Designing a minibinder against the Lj965 prophage protein

A phenylalanine stands at the start of a short strand in the Lj965 prophage protein, the target of this run. The site around it included a helix bearing glutamates, several loops and another strand near the C-terminus.

Target sequence: MDLEKLSDNEVDELIDEAKHFFESFTLNVPLGKFNEDHIVLGESSNLKYVWHGYKGRLDTKYSLHIRFKQNNAHLVRLCINGTRHHNYDGTIVEGNHIHLYRYVNNSIVSYAYPLDDYIFNSNDELENAIEKFLQFVHIRTDKNDTSRQALN

Starting 70-residue minibinder: WLERFGVTREDYERARRYIRENNLSIEEIMVVFTFSPDGGWIRRAVLLLYNEKTGEYHEFVLYEIESASQ

In silico complex, binder last:
Amino acid sequence: MDLEKLSDNEVDELIDEAKHFFESFTLNVPLGKFNEDHIVLGESSNLKYVWHGYKGRLDTKYSLHIRFKQNNAHLVRLCINGTRHHNYDGTIVEGNHIHLYRYVNNSIVSYAYPLDDYIFNSNDELENAIEKFLQFVHIRTDKNDTSRQALN
Amino acid sequence: WLERFGVTREDYERARRYIRENNLSIEEIMVVFTFSPDGGWIRRAVLLLYNEKTGEYHEFVLYEIESASQ
Repeated sequence: MDLEKLSDNEVDELIDEAKHFFESFTLNVPLGKFNEDHIVLGESSNLKYVWHGYKGRLDTKYSLHIRFKQNNAHLVRLCINGTRHHNYDGTIVEGNHIHLYRYVNNSIVSYAYPLDDYIFNSNDELENAIEKFLQFVHIRTDKNDTSRQALN
Repeated sequence: WLERFGVTREDYERARRYIRENNLSIEEIMVVFTFSPDGGWIRRAVLLLYNEKTGEYHEFVLYEIESASQ
């Protein structure tokens, strides 16, 4: 698997792979500023990721992503109340969208999709979106549970 | 209101009584997660309170939830 040239199927496999945080930590999610990075391990691939969350002090804009530690390419990025995004193919998506890793024209792009078919809602507060994001990328809540069916 | 943090009316009224009885003020509300690589997490809704008489901060836990599979 080449992280510089992932196919769409390989991206889906990595999103669905069971993962866990590398170490124990406490995460404070206040109404104000939020900016955190934490290491995540893929359980089958042994890939290292960085889980990242950001929210400015005085606005409703926030983002969550998981990126490869090796090359900093984003696997998944959720943007809420962000800026409008123009995809390489001319598609335009408003400020509430999710980016997926895509390899197109010999380069990595973050391709933006509207939230309509995803578990995320533009009205979600950051703390609730965090929980949904962990579900979406399969970061384990129980060391014996590696499937989406078991994560409720 | 505090519904967006998952705080029940009962929990909120308990907090309000505590705040009034101790002459405290609300500084912040936050969700606190505790994560472990062994699985499971704990979600708490926490009020950060300030006592003007002592200059000290207090935490009031509104609720605590463990991950569903533990």

All structures and outcomes here were computed, and none was measured. The starting design could not be placed on the target with confidence, and each candidate was made from, and compared with, the working design, the best so far.

The first candidate combined V31I and R43Q in the binder's first and second strands, where neither original residue had assignable contacts. Predicted affinity decreased. There was still no reliable pose to explain why, and both substitutions were dropped.

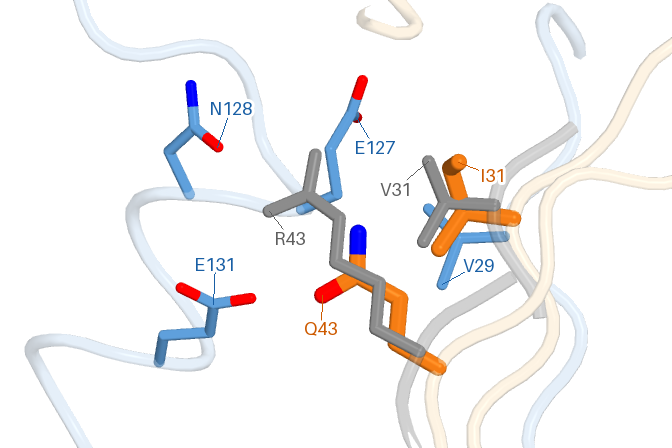
V31I and R43Q near target V29, E127, N128 and E131, with old side chains gray, new ones orange and target residues blue. Each close-up shows one of several predicted models, with close polar atoms joined by dashes; the text goes by what most predictions agree on, which may be fewer bonds.

E64Q removed a charge from the third strand, again with no known contacts to lose. Predicted affinity was essentially unchanged. Q64 paired its backbone with target Q149 and lay against target L151, but the substitution was not kept.

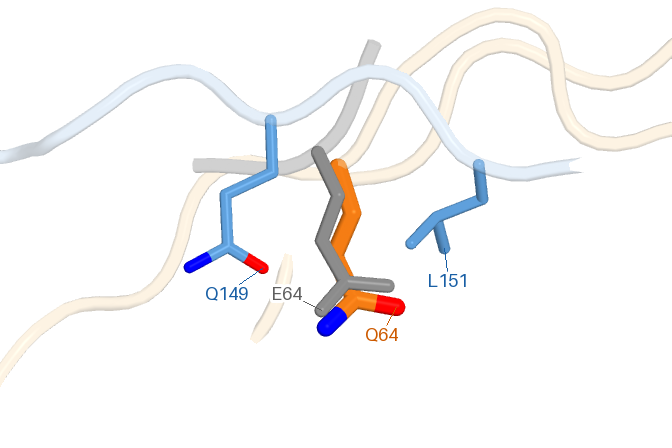
E64Q beside target Q149 and L151.

E28Y, V31Q and V32W rebuilt the still unplaced first strand, adding aromatic bulk and a polar amide. The set was predicted to impair binding. The pose stayed uncertain, so no single substitution could be blamed.

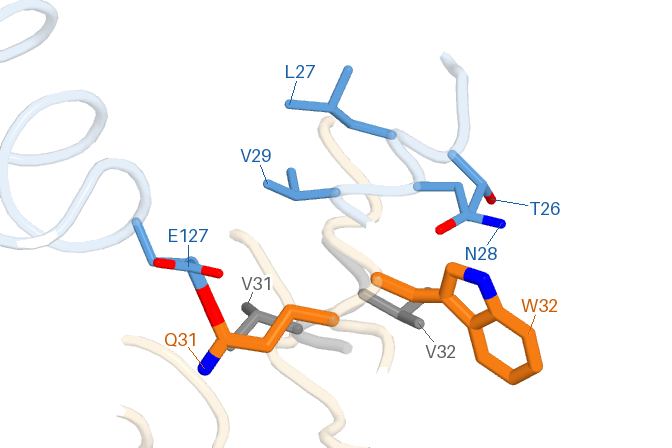
V31Q and V32W near target T26 through V29 and E127.

Next came W41Y and R44Q in the second strand and E66V in the third, all at positions without established partners. The modelled interface improved greatly, and this became the working design. Y41 rested against E131 on the target's helix and hydrogen-bonded to it, plausibly because its hydroxyl suits a carboxylate. Q44 and V66 made no consistent contact, though valine may have favored the strand conformation. The gain belonged to the three together.

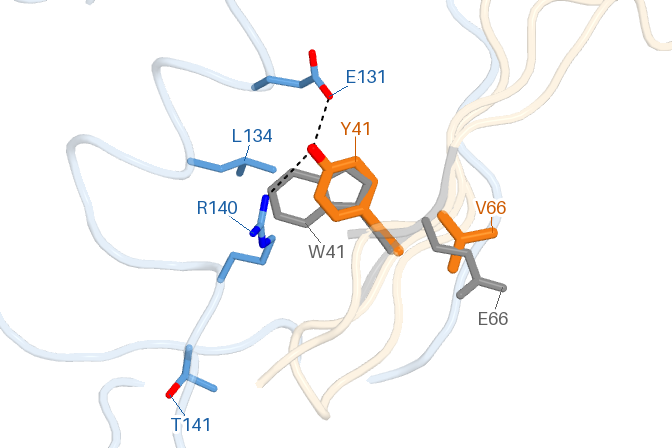
W41Y and E66V with target E131, L134, R140 and T141.

Y63V replaced a third-strand tyrosine that had no lasting contact with the target. Predicted affinity increased, and the substitution was carried forward. V63 had no regular partner in this model either, and binder R4 lost its packing against target L31, so the contacts did not explain the gain. A β-branched side chain may simply have suited the strand.

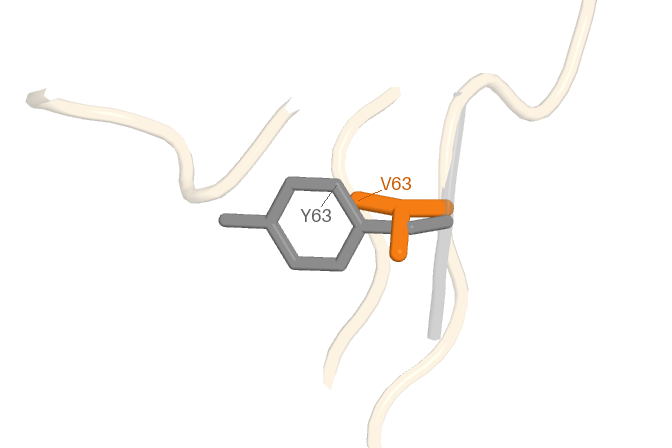
Y63V, with no target residue close enough to draw.

R4V and Y41L exchanged two polar-tipped side chains for aliphatic ones. Binder R4, in an early loop, had formed salt bridges with target E125 and E127, while Y41 had hydrogen-bonded to target E131 and packed against T141. Predicted affinity fell sharply. The binder could no longer be placed reliably, probably because neither replacement could satisfy those carboxylates, although their separate costs were unknown.

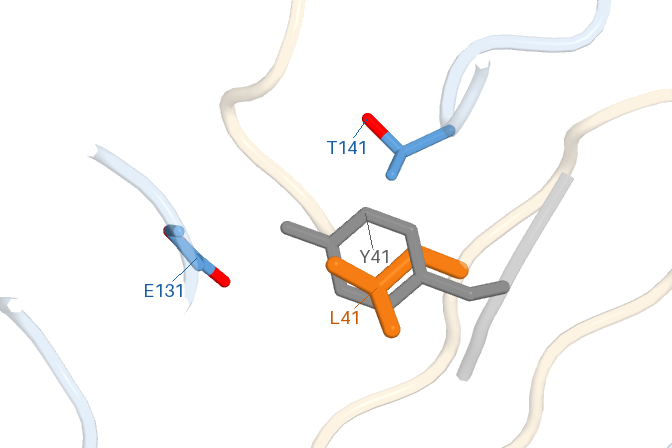
Y41L beside target E131 and T141.

S69T added a methyl group in the binder's tail, where serine had touched target D142 and K143 and hydrogen-bonded to the latter's backbone. Predicted affinity stayed about level. T69 held none of those contacts, suggesting that they contributed little, and serine was retained.

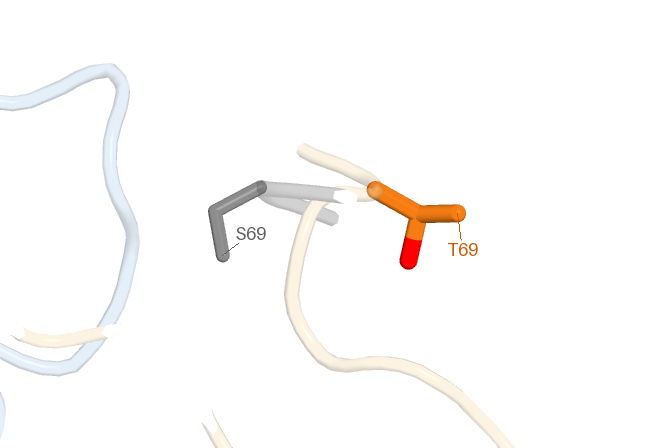
S69T, with the old binder laid onto the new pose and no target residue close enough to draw.

D11E, in the first helix, was then paired with another try at E64Q. Neither old residue had engaged the target consistently. The modelled interface improved, and both substitutions entered the working design. E11 formed a salt bridge with target R148, while Q64 paired with the backbone of target Q149, made a further hydrogen bond to it and packed against L151. Elsewhere, binder S36 and P37 gained contacts with target S24 and F21, respectively, as F33 and Y41 lost some packing. Better engagement of the target's C-terminal strand was a likely cause, but E64Q alone had been neutral in the starting design, and neither substitution could take sole credit.

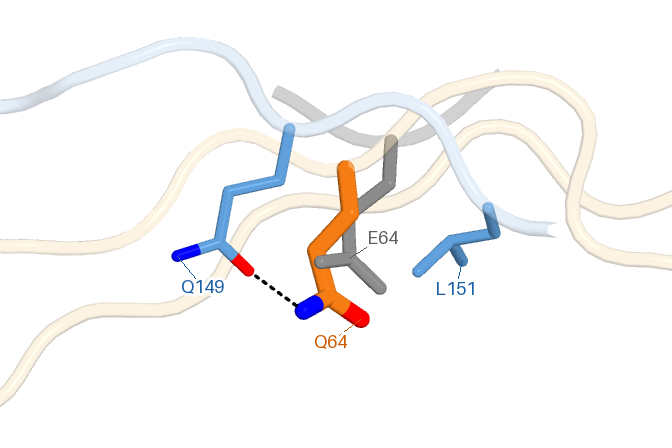
E64Q with target Q149 and L151.

The next candidate carried F35V and S67I. In the first strand, binder F35 had nestled among target F21, F25, L27, L134 and T141, whereas S67 in the third only grazed D142, D145 and T146. Predicted affinity was much lower. V35 kept its backbone pairing with F25 but no longer reached L27, L134 or T141, and I67 remained peripheral. An underfilled hydrophobic pocket was the likeliest explanation, though F35V was not tested alone.

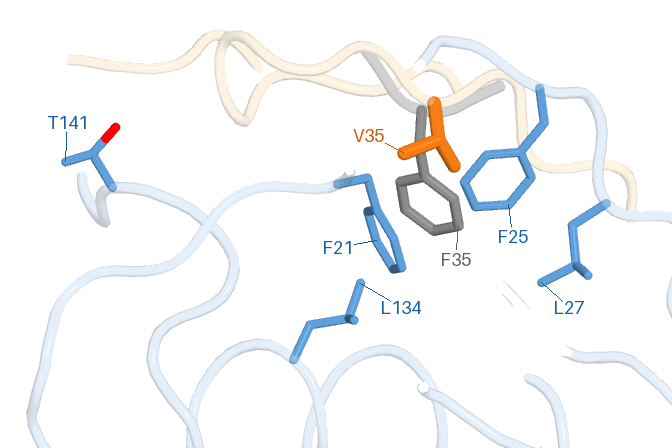
F35V among target F21, F25, L27, L134 and T141.

F60Y in the third strand and Q70N at the binder's end altered residues with no persistent target contacts. The modelled interface was about as good as before. Y60 picked up packing against the target's terminal N152, apparently too marginal to matter, and N70 stayed free. Neither was adopted.

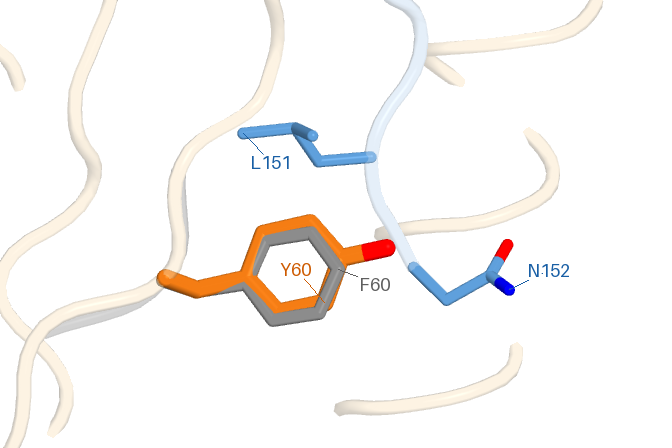
F60Y near target L151 and N152.

R14F, Q64W and V66Y introduced aromatics along the target's C-terminal segment. Binder R14, in the first helix, had hydrogen-bonded to the backbone of target L151. Q64 had engaged Q149 and L151, and V66 by now paired with S147 and packed against Q149. The modelled interface deteriorated severely. Backbone pairing survived at 64 and 66, but F14 touched only N152, W64 lost the extra hydrogen bond and the L151 packing, and Y66 lost its packing on Q149. The rings were probably poor substitutes for hydrogen-bonding groups and a compact valine.

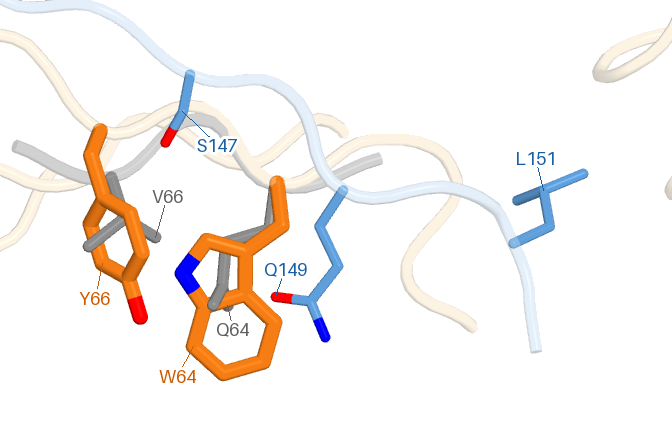
Q64W and V66Y alongside target S147, Q149 and L151.

F5W enlarged a loop residue that brushed target L31 and E127. It came with V31R, at a first-strand valine that paired with the backbone of target V29 and packed against E127. Predicted affinity decreased. Both new side chains lay against E127, and the pairing persisted, but R31 formed no salt bridge. Binder Y41 and R43 lost some contacts while new ones appeared, hinting at a shifted fit without clearly explaining the decline.

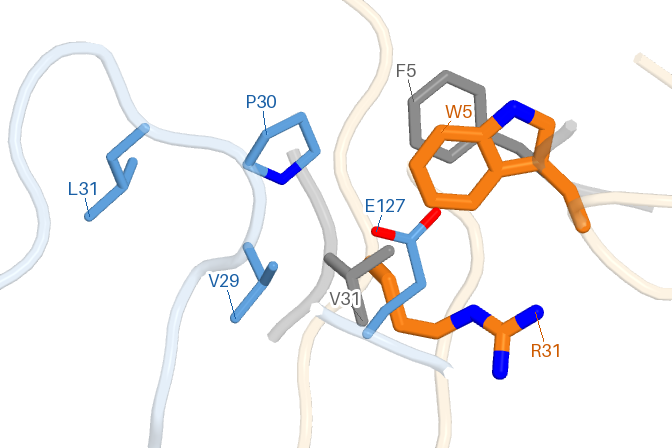
V31R and F5W near target V29, P30, L31 and E127.

E28D shortened a first-strand glutamate that had packed against target P30 and hydrogen-bonded to the backbone of L31. This was predicted to impair binding. D28 only skimmed those residues, and the more distant contacts of binder S36, P37 and G39 were partly lost. With the charge preserved, the missing reach was the probable cause.

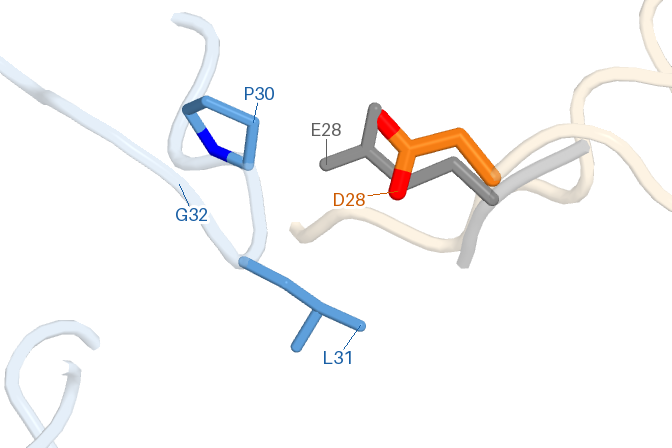
E28D beside target P30, L31 and G32.

R4M and E11D altered the binder residues that formed salt bridges with target E125 and E127, and with R148, respectively. Predicted affinity was lower. D11 still bridged to R148, whereas M4 kept only packing against E125. That pointed to the lost positive charge, consistent with the earlier candidate containing R4V, although both cases involved a second substitution.

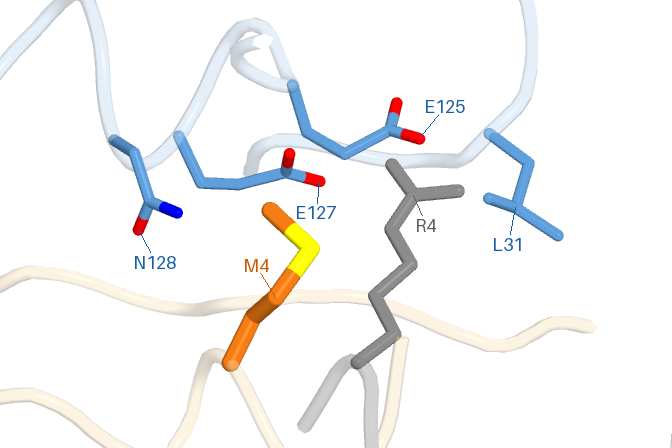
R4M with target L31, E125, E127 and N128.

T34K, A68P and Q70N followed. First-strand T34 had lightly touched target F25 and T26, A68 in the tail had paired with the backbone of target D145, and Q70 had no regular partner. Predicted affinity hardly moved. K34 packed against T26, and P68, lacking an amide hydrogen, kept its packing on D145 but lost the hydrogen bond. Either these positions were tolerant or gains offset losses, and the working design stood.

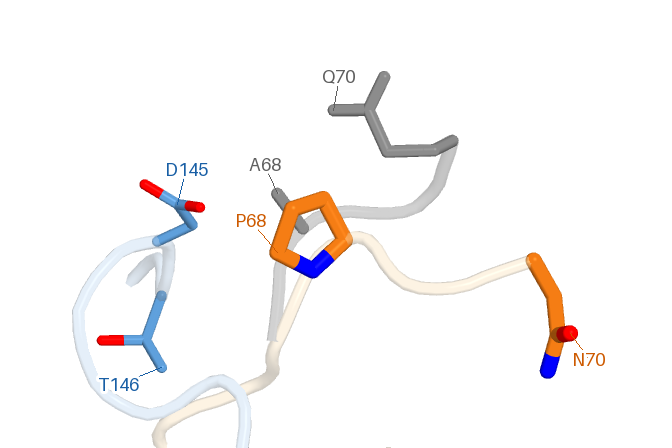
A68P and Q70N near target D145 and T146.

F33K replaced a first-strand ring that had packed against target L27, V29, E127 and E131 while its backbone paired with L27. Predicted affinity dropped steeply, and no dependable pose remained. Despite the nearby glutamates, lysine probably could not replace the broad nonpolar surface covering L27 and V29.

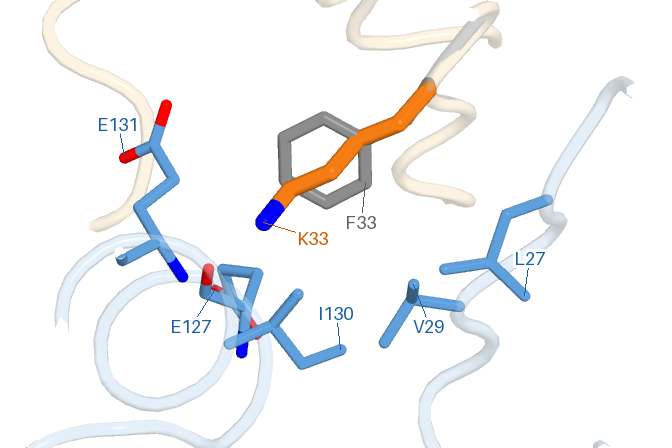
F33K laid onto the earlier design's pose, with target L27, V29, E127, I130 and E131.

The best design overall carried D11E, W41Y, R44Q, Y63V, E64Q and E66V. It had a confidently modelled interface and far higher predicted affinity than the start.

Final sequence: WLERFGVTREEYERARRYIRENNLSIEEIMVVFTFSPDGGYIRQAVLLLYNEKTGEYHEFVLVQIVSASQ

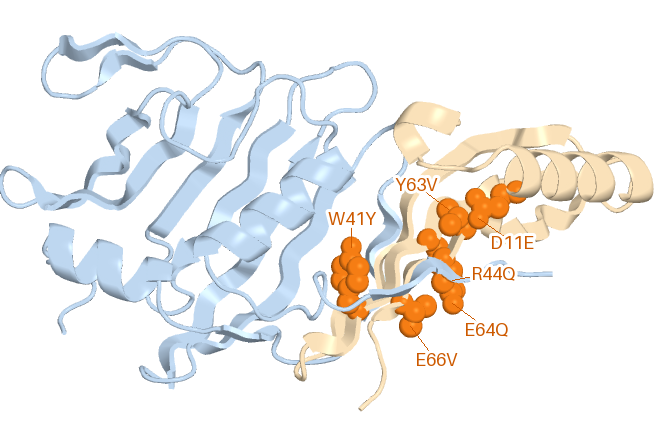
The final complex, with the target pale blue, the binder pale orange and side chains that differ from the start as orange spheres.

The predictions favor a binder that pairs with two target strands, using positions 31, 33 and 35 along F25 to V29, and positions 64 and 66 along S147 to Q149. They favor phenylalanine at 33 and 35 to cover the hydrophobic surface around the target's F21, F25, L27, V29 and L134. Acidic neighbors seem to want polar partners, with binder R4 facing E125 and E127, and Y41 and R43 facing E131. Glutamate at 28 reaches the target's L31 backbone, an acid at 11 meets R148, and R14, Q64 and compact valines at 63 and 66 suit the C-terminal segment. The binder's last few residues appear forgiving.

The clearest things to avoid, judging by single substitutions, are lysine at 33 and shortening E28. Combined substitutions also argue against shrinking F35, removing the charge at 4, making 41 aliphatic, replacing V31, or crowding aromatics into 14, 64 and 66.